The target is an IPExxxVDY family protein from Bacteroidota, or possibly one domain of it. Its binding site lies mainly on β-strands, with contributions from loops and a helix. The binder is a 112-residue nanobody, numbered sequentially along the chain rather than by an antibody convention.

Target sequence: MSNTIKMNLPESFDFTLIAIITSEPIYRLGWLLNQSLKIDLKEDRPLQIYHAKRKIVQEFDHFRQLGTHDQPEVNLIQNRSLNGHFTEEQKQVDFWLKFEPRKEGASTLVEKIKSIQNISLAFEANPGSLKSKDRFIFSLGEEV

Starting nanobody: EVQLVESGGGLVQAGGSLRLSCVASGITLSDNVLAWYRQPPGNERDWVATIYQDSTQYADSVKGRFTVSRDNAKNTLYLQMNSLEPEDTATYYCWDRNRRIWGQGTLVTVSS

This is the structural model for those sequences.
């Protein structure tokens, strides 16, 4: 019997991804999420992505809760930059919220986020359905 | 040249139903963040529902009674309103976030 179960493919991503549509700027949204979800997002350096075809560096504003043994890694990413989107296939998403490791009960997280008055839409996204999915893989983190 | 035009408002008795339509011209709605708002007489404009692709979200006051949808072939946003209450009386506006444009509104009056 072959051990070629299709589930060995990276379709089961090790993070939870939530799309957020809101008029709030990132610093205000970060504060609101911290209060609602009891997390500790802090402003971090923008994510820098080189766009090879356009020969430019794209910069995306970014807030982070550093992952430790006691808390998840959380990243809040602004989708729009001065020269493009983090996900061009989802241009209308304002922010991506990523939790590592993958969080059971993501629907409860989404319902808490929806309860924030200035959020027009929040929903869990399937990273596997995104053409830009590789941009969410932060393997360049500070590993010792 | 870019317009959103609402229709389908009118007078209805409590417990009744209406379907509002918002037809767009000069723009394509298919990938836009679209919403319905309402303004009760003498009050501020309140959010009702949002739709983007396959995802929808509703204000608590209308959840379970109202359904937002769209028909991309007709370039039209809909709001199906069921179990209407007098508190639903308002002018209803469609809104396209991408262009930041409003329709002219359609009046819904719900009588007891």
């Amino acid at each position: 019997m072959s051990n070629t179960i299709k589930m060995n493919l990276p379709e089961s991503f090790d993070f939870t991804l939530i799309a957020i549509i809101t008029s709030e700027p990132i610093y205000r949204l970060g504060w609101l999420l911290n209060q609602s979800l009891k997390i500790d997002l802090k402003e971090d350096r923008p994510l820098q992505i080189y766009h090879a075809k356009r020969k430019i560096v794209q910069e995306f504003d970014h807030f982070r809760q550093l992952g430790t043994h006691d808390q998840p890694e959380v990243n809040l990413i602004q989708n729009r930059s001065l020269n493009g989107h983090f996900t061009e296939e989802q241009k209308q998403v304002d922010f991506w919220l990523k939790f590592e490791p993958r969080k059971e009960g993501a629907s409860t997280l989404v319902e808490k986020i929806k309860s924030i008055q200035n959020i027009s839409l929040a929903f869990e996204a399937n990273p596997g359905s995104l053409k830009s999915k590789d941009r969410f893989i932060f393997s360049l983190g500070e590993e010792v | 040249e870019v317009q959103l035009v609402e229709s389908g408002g009118g007078l209805v008795q409590a417990g009744g139903s209406l379907r509002l339509s918002c037809v767009a011209s000069g723009i394509t709605l298919s990938d836009n963040v679209l919403a319905w708002y309402r303004q009760p007489p003498g009050n501020e404009r309140d959010w009702v529902a949002t739709i983007y692709q396959d995802s929808t979200q509703y204000a608590d006051s209308v959840k379970g009674r109202f359904t937002v949808s769209r028909d991309n072939a007709k370039n039209t946003l809909y709001l199906q309103m069921n179990s209407l209450e007098p508190e639903d009386t308002a002018t209803y506006y469609c809104w396209d976030r991408n262009r930041r444009i409003w329709g002219q509104g359609t009046l819904v009056t719900v009588s007891s």

All structures and binding changes described here come from computation, not measurement. On the target, the site comprises strand residues Ile21, Asp94, Ser120, Leu121 and Phe123, loop residues Gln90, Gln92 and Ile119, and helical Lys114. Substitutions are always in the nanobody, and each mutant is built from and compared with the baseline, the best design so far.

The first mutant changes Gln57 to Asn in CDR2. The glutamine lies against target Lys114 and Leu121 and hydrogen-bonds to the backbone of Ile119 and Ala122. This variant is predicted to bind far more tightly and becomes the baseline. Asn57 bonds to the backbone of target Lys114, Ile119 and Ser120, and binder Thr56 gains a backbone bond to Lys114, although binder Gln53 loses its bond to Gln90. The shorter amide probably lets CDR2 sit closer to the target's main chain.

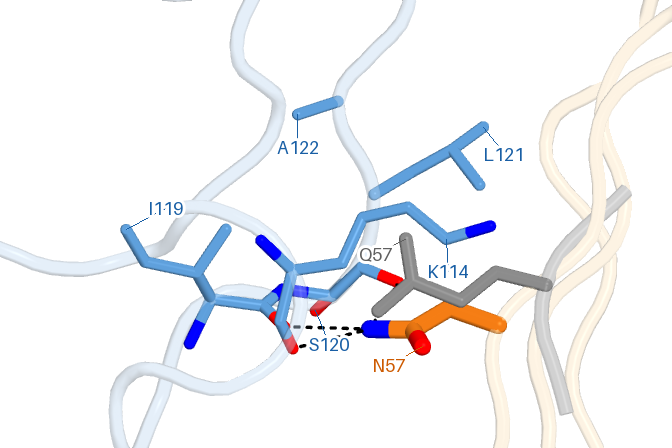
Gln57 to Asn beside target Lys114 and Ile119 through Ala122, with the old side chain gray, the new one orange and target residues blue. In every panel, a dashed line is a polar contact in that particular model; the text counts only contacts that most of the models share.

In CDR3, Asn98 to Asp alters a residue that only grazes target Gln92 in this baseline. The substitution leaves an equally good predicted binder and is not kept. Aspartate makes the same marginal contact, suggesting that this edge position tolerates a charge.

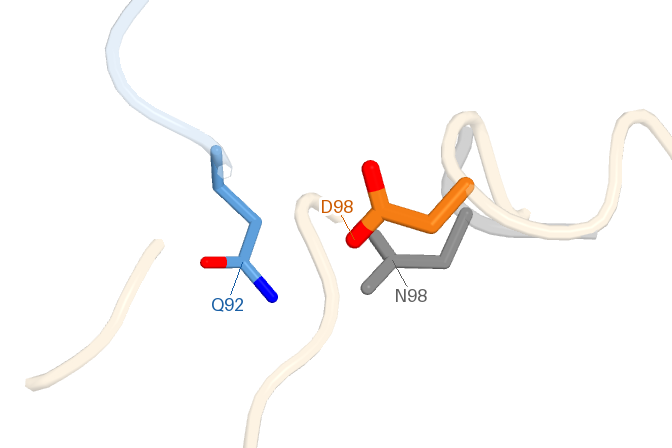
Asn98 to Asp, with target Gln92.

Ser55 to Thr changes a CDR2 residue resting on target Leu121 and Phe123. With it applied, predicted binding is reduced, and serine stays. Threonine touches the same two residues, so the contacts do not explain the loss; its β-branch may suit the loop poorly.

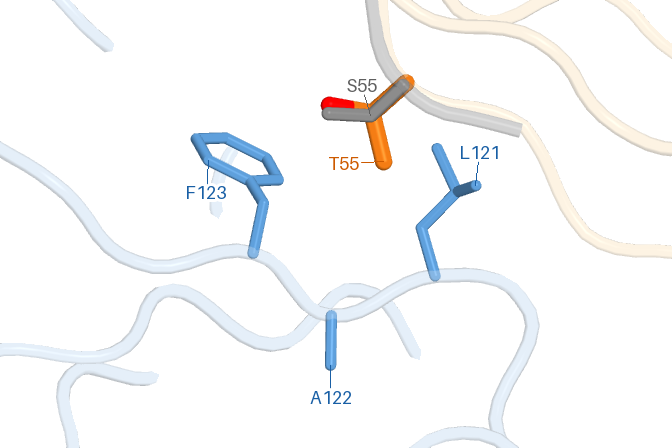
Ser55 to Thr, with target Leu121, Ala122 and Phe123.

The next mutant combines Thr50 to Asp, Tyr52 to Phe and Arg97 to Met. In CDR2, Thr50 contacts target Ser120, while Tyr52 lies against Ile21, Gln92, Leu121 and Phe123 and bonds to Gln90. In CDR3, Arg97 bonds to the target's Gln92 backbone and forms a salt bridge with Asp94. Predicted binding is greatly weakened, and the mutant is discarded. No reliable complex emerges. Losing the salt bridge or burying a carboxylate could contribute, but the effects cannot be separated.

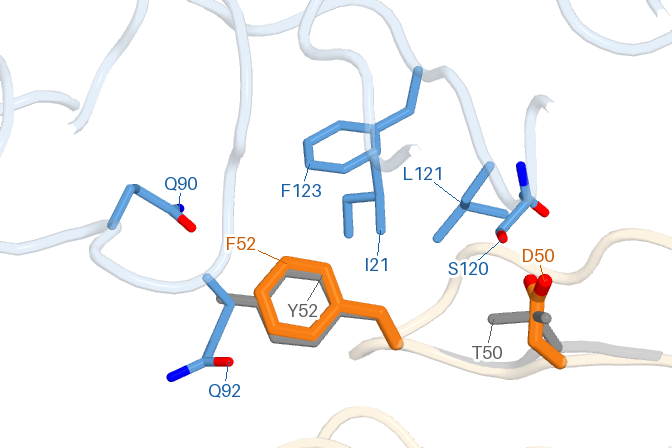
Tyr52 to Phe and Thr50 to Asp, overlaid on the baseline pose near target Ile21, Gln90, Gln92, Ser120, Leu121 and Phe123.

Ser55 to His revisits the contact with target Leu121 and Phe123. This variant is computed to bind much more tightly and becomes the baseline. Histidine keeps both partners, and binder Arg97 adds a hydrogen bond to target Gln92. A flat ring plausibly covers this hydrophobic patch better than serine or threonine.

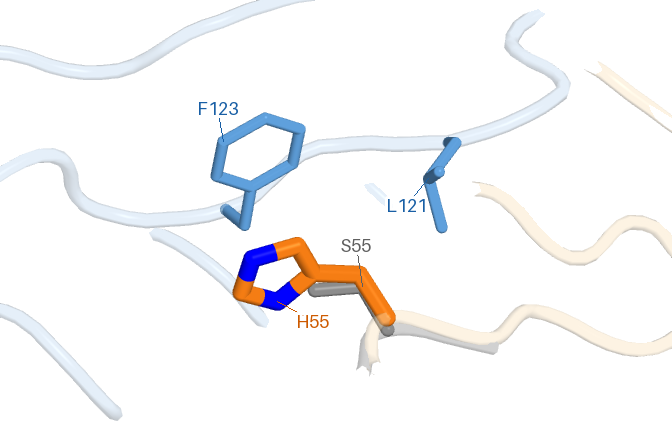
Ser55 to His, with target Leu121 and Phe123.

His55 to Ser, Arg97 to Ser and Asn98 to Val are applied together. His55 covers target Leu121 and Phe123, Arg97 engages Gln92 and Asp94, and Asn98 now bonds to Gln92. The combination leaves a far weaker predicted binder and is dropped. Its placement on the target is uncertain. Undoing the histidine probably costs something, and the two CDR3 substitutions remove polar groups that engaged the target.

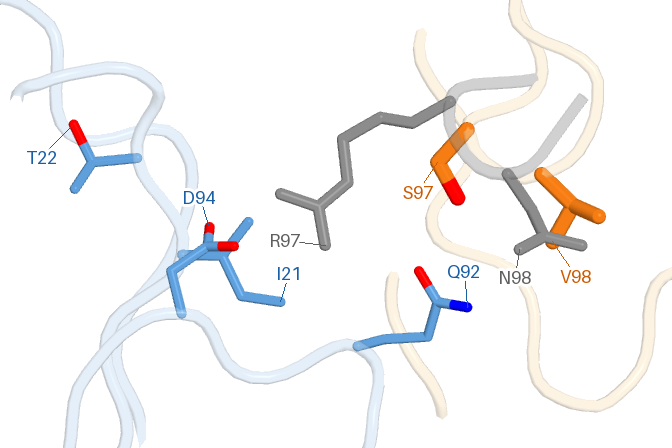
Arg97 to Ser and Asn98 to Val, overlaid on the baseline pose near target Ile21, Thr22, Gln92 and Asp94.

Tyr52 to Phe, alone, removes the hydroxyl from a residue that contacts target Ile21, Gln92 and Phe123 and bonds to Gln90. Binding is expected to be maintained, and the baseline stands. Phenylalanine loses the Gln90 bond but keeps the packing and also reaches Leu121, while binder Arg97 loses its added bond to Gln92. The ring appears to matter more than the hydroxyl.

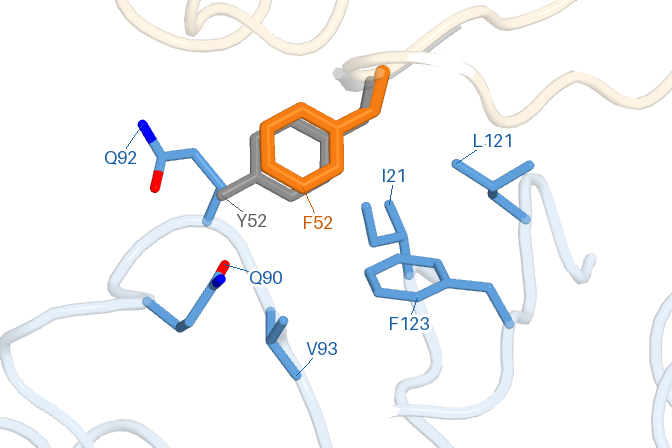
Tyr52 to Phe, with target Ile21, Gln90, Gln92, Leu121 and Phe123.

In CDR1, Asp31 to Asn neutralizes a residue that just brushes target Gln92. Predicted binding is essentially unchanged, so aspartate stays. Asparagine is equally peripheral. The added bond from binder Arg97 to Gln92 disappears again, and so seems dispensable.

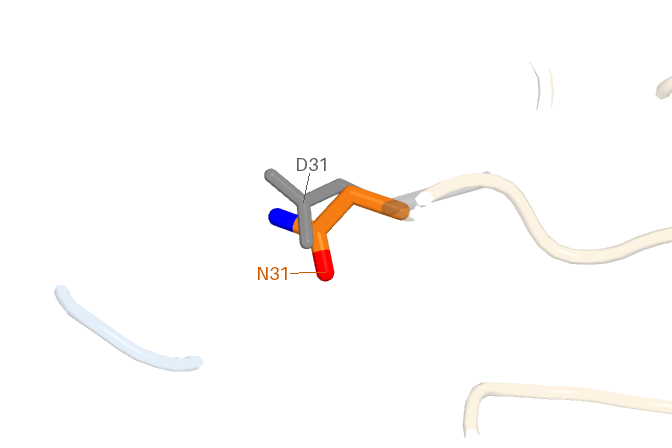
Asp31 to Asn, with no target residue close enough to be drawn.

Arg99 to His changes a CDR3 residue with no persistent target contact. The variant is modelled to bind about as tightly as the baseline and is not retained. Histidine also stays clear of the target, which likely explains the tolerance.

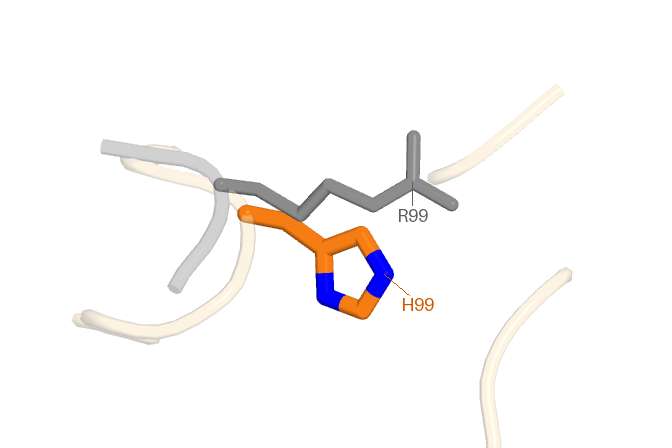
Arg99 to His, with no target residue within drawing range.

Another mutant combines Val33 to Ile, Thr56 to Leu and Asn57 to Asp. Val33, in CDR1, contacts target Ile21 and Gln92; Thr56 bonds through its backbone to Lys114; and Asn57 bonds to the backbone of Lys114, Ile119 and Ser120. These substitutions leave a much weaker predicted binder and are set aside. Ile33 keeps its partners, but the hydrogen bonds at 56 and 57 vanish, and binder Trp47 and Thr50 lose contact with target Ser120. Aspartate lacks asparagine's side-chain donor, making it a plausible, though not isolated, cause.

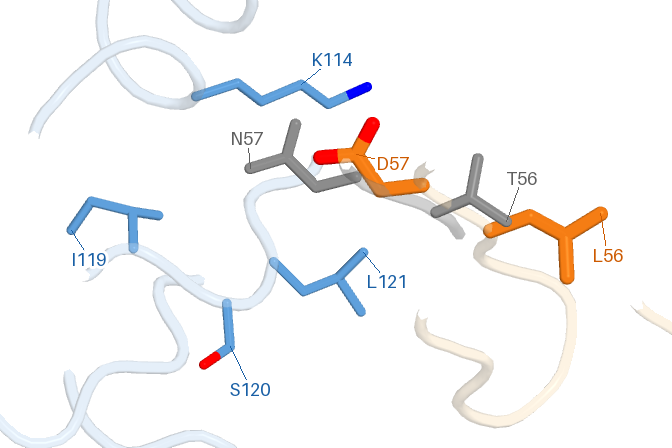
Asn57 to Asp and Thr56 to Leu, with target Lys114, Ile119, Ser120 and Leu121.

Arg97 to Tyr replaces the residue that bonds to target Gln92 and pairs with Asp94. With this substitution, computed binding is reduced, and arginine stays. Tyrosine instead contacts target Ile21 and bonds to Ser120, while binder Asn57 loses its hold on Ser120. The new contacts apparently do not make up for the salt bridge and the disturbed CDR2 bonding.

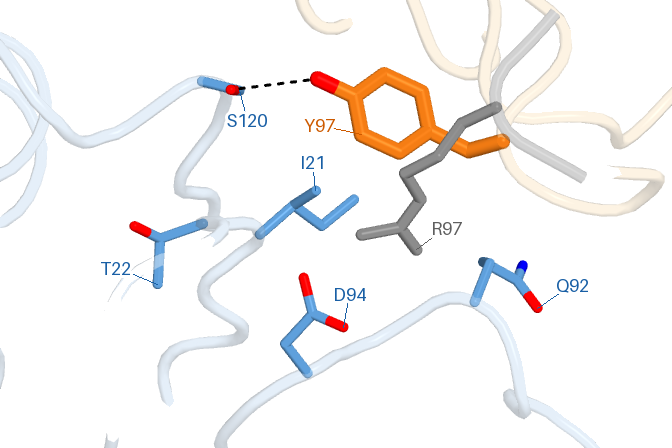
Arg97 to Tyr, with target Ile21, Gln92, Asp94 and Ser120.

Asn98 to Ser shortens a residue that touches and hydrogen-bonds to target Gln92. Predicted binding is about the same, and the baseline remains. Serine preserves the bond, although binder Arg97 loses its added one. Several small polar residues seem to serve equally here.

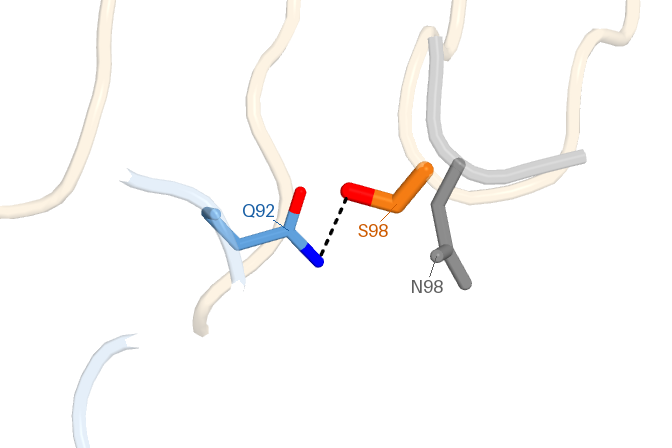
Asn98 to Ser, with target Gln92.

Tyr52 to Phe and Asn98 to Asp are now combined with Arg100 to Asp in CDR3. Tyr52 contacts target Ile21, Gln90, Gln92 and Phe123, Asn98 bonds to Gln92, and Arg100 has no lasting contact. The variant is predicted to bind more tightly, and all three substitutions enter the baseline. Phe52 keeps the ring packing, Asp98 only skims Gln92, and Asp100 remains off the interface. Binder Asp31 gains a backbone bond to Gln92 as Arg97 loses its added one. The first two substitutions were neutral individually and the third is untested alone, so the cause is unresolved; altered loop shape or charge may contribute.

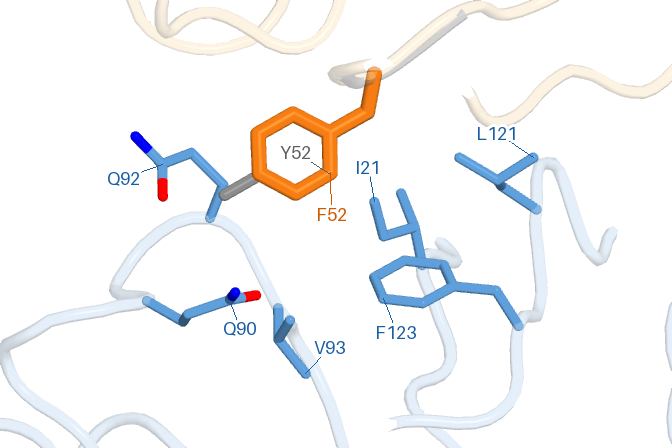
Tyr52 to Phe in the triple mutant, with target Ile21, Gln90, Gln92, Leu121 and Phe123.

Asp31 to His changes the residue whose backbone now bonds to target Gln92. It leaves an equally good binder in the model and is not adopted. The bond persists, as is reasonable for an interaction that does not use the side chain.

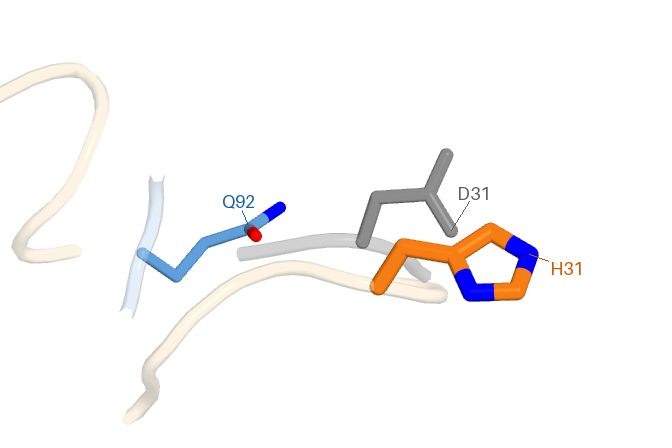
Asp31 to His, with target Gln92.

Phe52 to Met, Thr56 to Gln and Asn57 to Phe are made together. Phe52 lies against target Ile21, Gln92 and Phe123, Thr56 bonds to Lys114, and Asn57 bonds to the backbone of Lys114, Ile119 and Ser120. Predicted binding is sharply reduced, and none is kept. No dependable binding mode is found. Both the ring at 52 and the amide at 57 are gone, and either loss could matter.

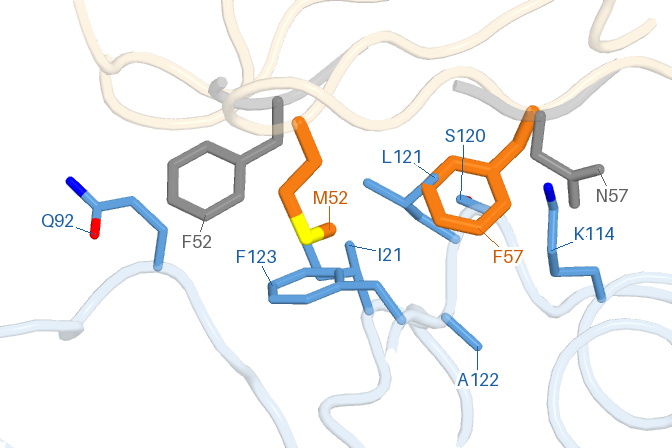
Phe52 to Met and Asn57 to Phe, overlaid on the baseline pose near target Ile21, Gln92, Lys114, Ser120, Leu121 and Phe123.

Asn57 to Tyr alone replaces the amide that bonds to the target backbone at Lys114, Ile119 and Ser120. Computed binding is greatly weakened, and asparagine stays. The complex can no longer be modelled with confidence. A bulky ring probably neither fits this space nor reproduces the amide's bonds.

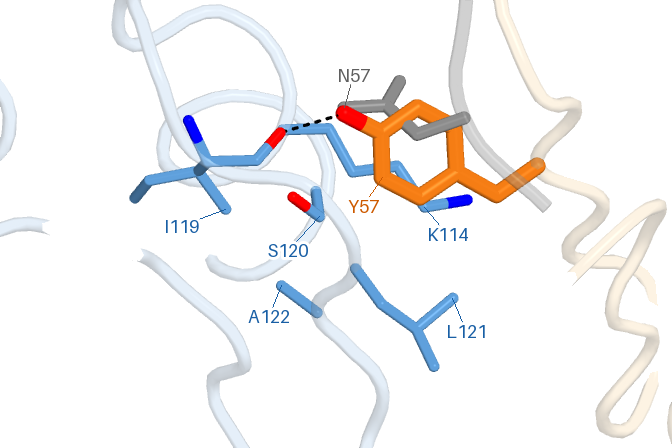
Asn57 to Tyr, with target Lys114 and Ile119 through Ala122.

Asp31 to Gln, Thr56 to Trp and Asn57 to Gln are combined. The backbones of Asp31 and Thr56 bond to target Gln92 and Lys114, respectively, and Asn57 bonds to the main chain of Lys114, Ile119 and Ser120. This variant is predicted to bind less tightly and is not kept. Gln31 retains its bond, Trp56 loses its own, and Gln57 bonds to target Ala122 instead of Ser120. Binder Thr50, Phe52 and Gln53 gain contacts that evidently do not compensate. The result fits the earlier preference for the shorter amide, though tryptophan may share responsibility.

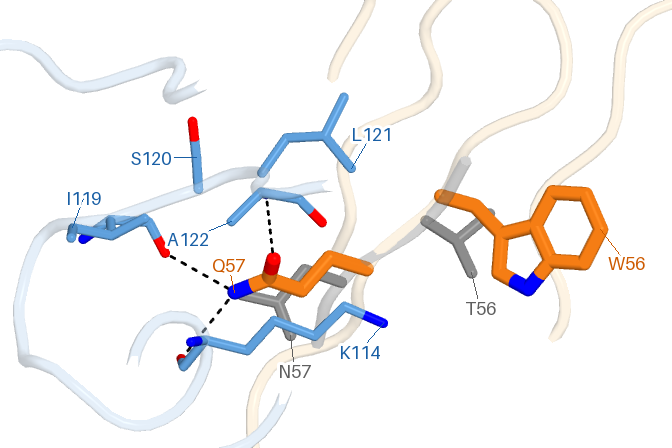
Asn57 to Gln and Thr56 to Trp, with target Lys114 and Ile119 through Ala122.

The best design overall carries Tyr52 to Phe, Ser55 to His, Gln57 to Asn, Asn98 to Asp and Arg100 to Asp. Its interface is modelled with confidence, and it is predicted to bind far more tightly than the starting nanobody.

Final nanobody: EVQLVESGGGLVQAGGSLRLSCVASGITLSDNVLAWYRQPPGNERDWVATIFQDHTNYADSVKGRFTVSRDNAKNTLYLQMNSLEPEDTATYYCWDRDRDIWGQGTLVTVSS

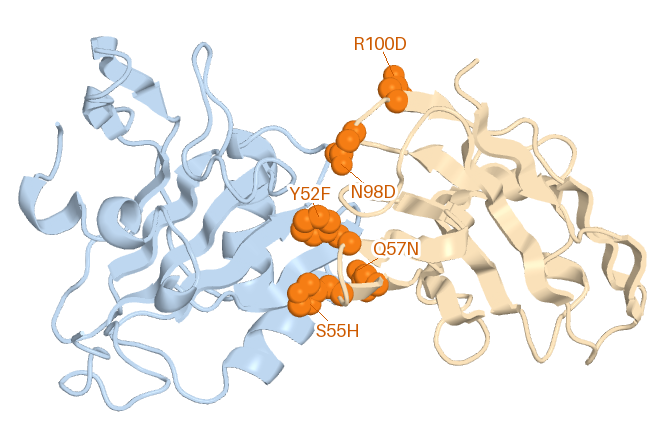
The final complex, with the target pale blue, the nanobody pale orange and side chains that differ from the start as orange spheres.

The predictions favor a binder anchored by CDR2: a short, neutral amide at 57 for the target backbone at Lys114, Ile119 and Ser120, histidine at 55 over Leu121 and Phe123, and an aromatic ring at 52 against Ile21, Gln92 and Phe123. They also favor Arg97 paired with target Asp94. Binder Val33, Trp47, Thr50 and Thr56 supply supporting contacts, but none is varied alone. Positions 31, 98 and 99 tolerate the polar substitutions tried singly. The predictions argue against tyrosine or glutamine at 57, threonine at 55 and replacing Arg97; with less certainty, because these occur only in combinations, they also disfavor aspartate at 50 or 57 and bulky residues at 56.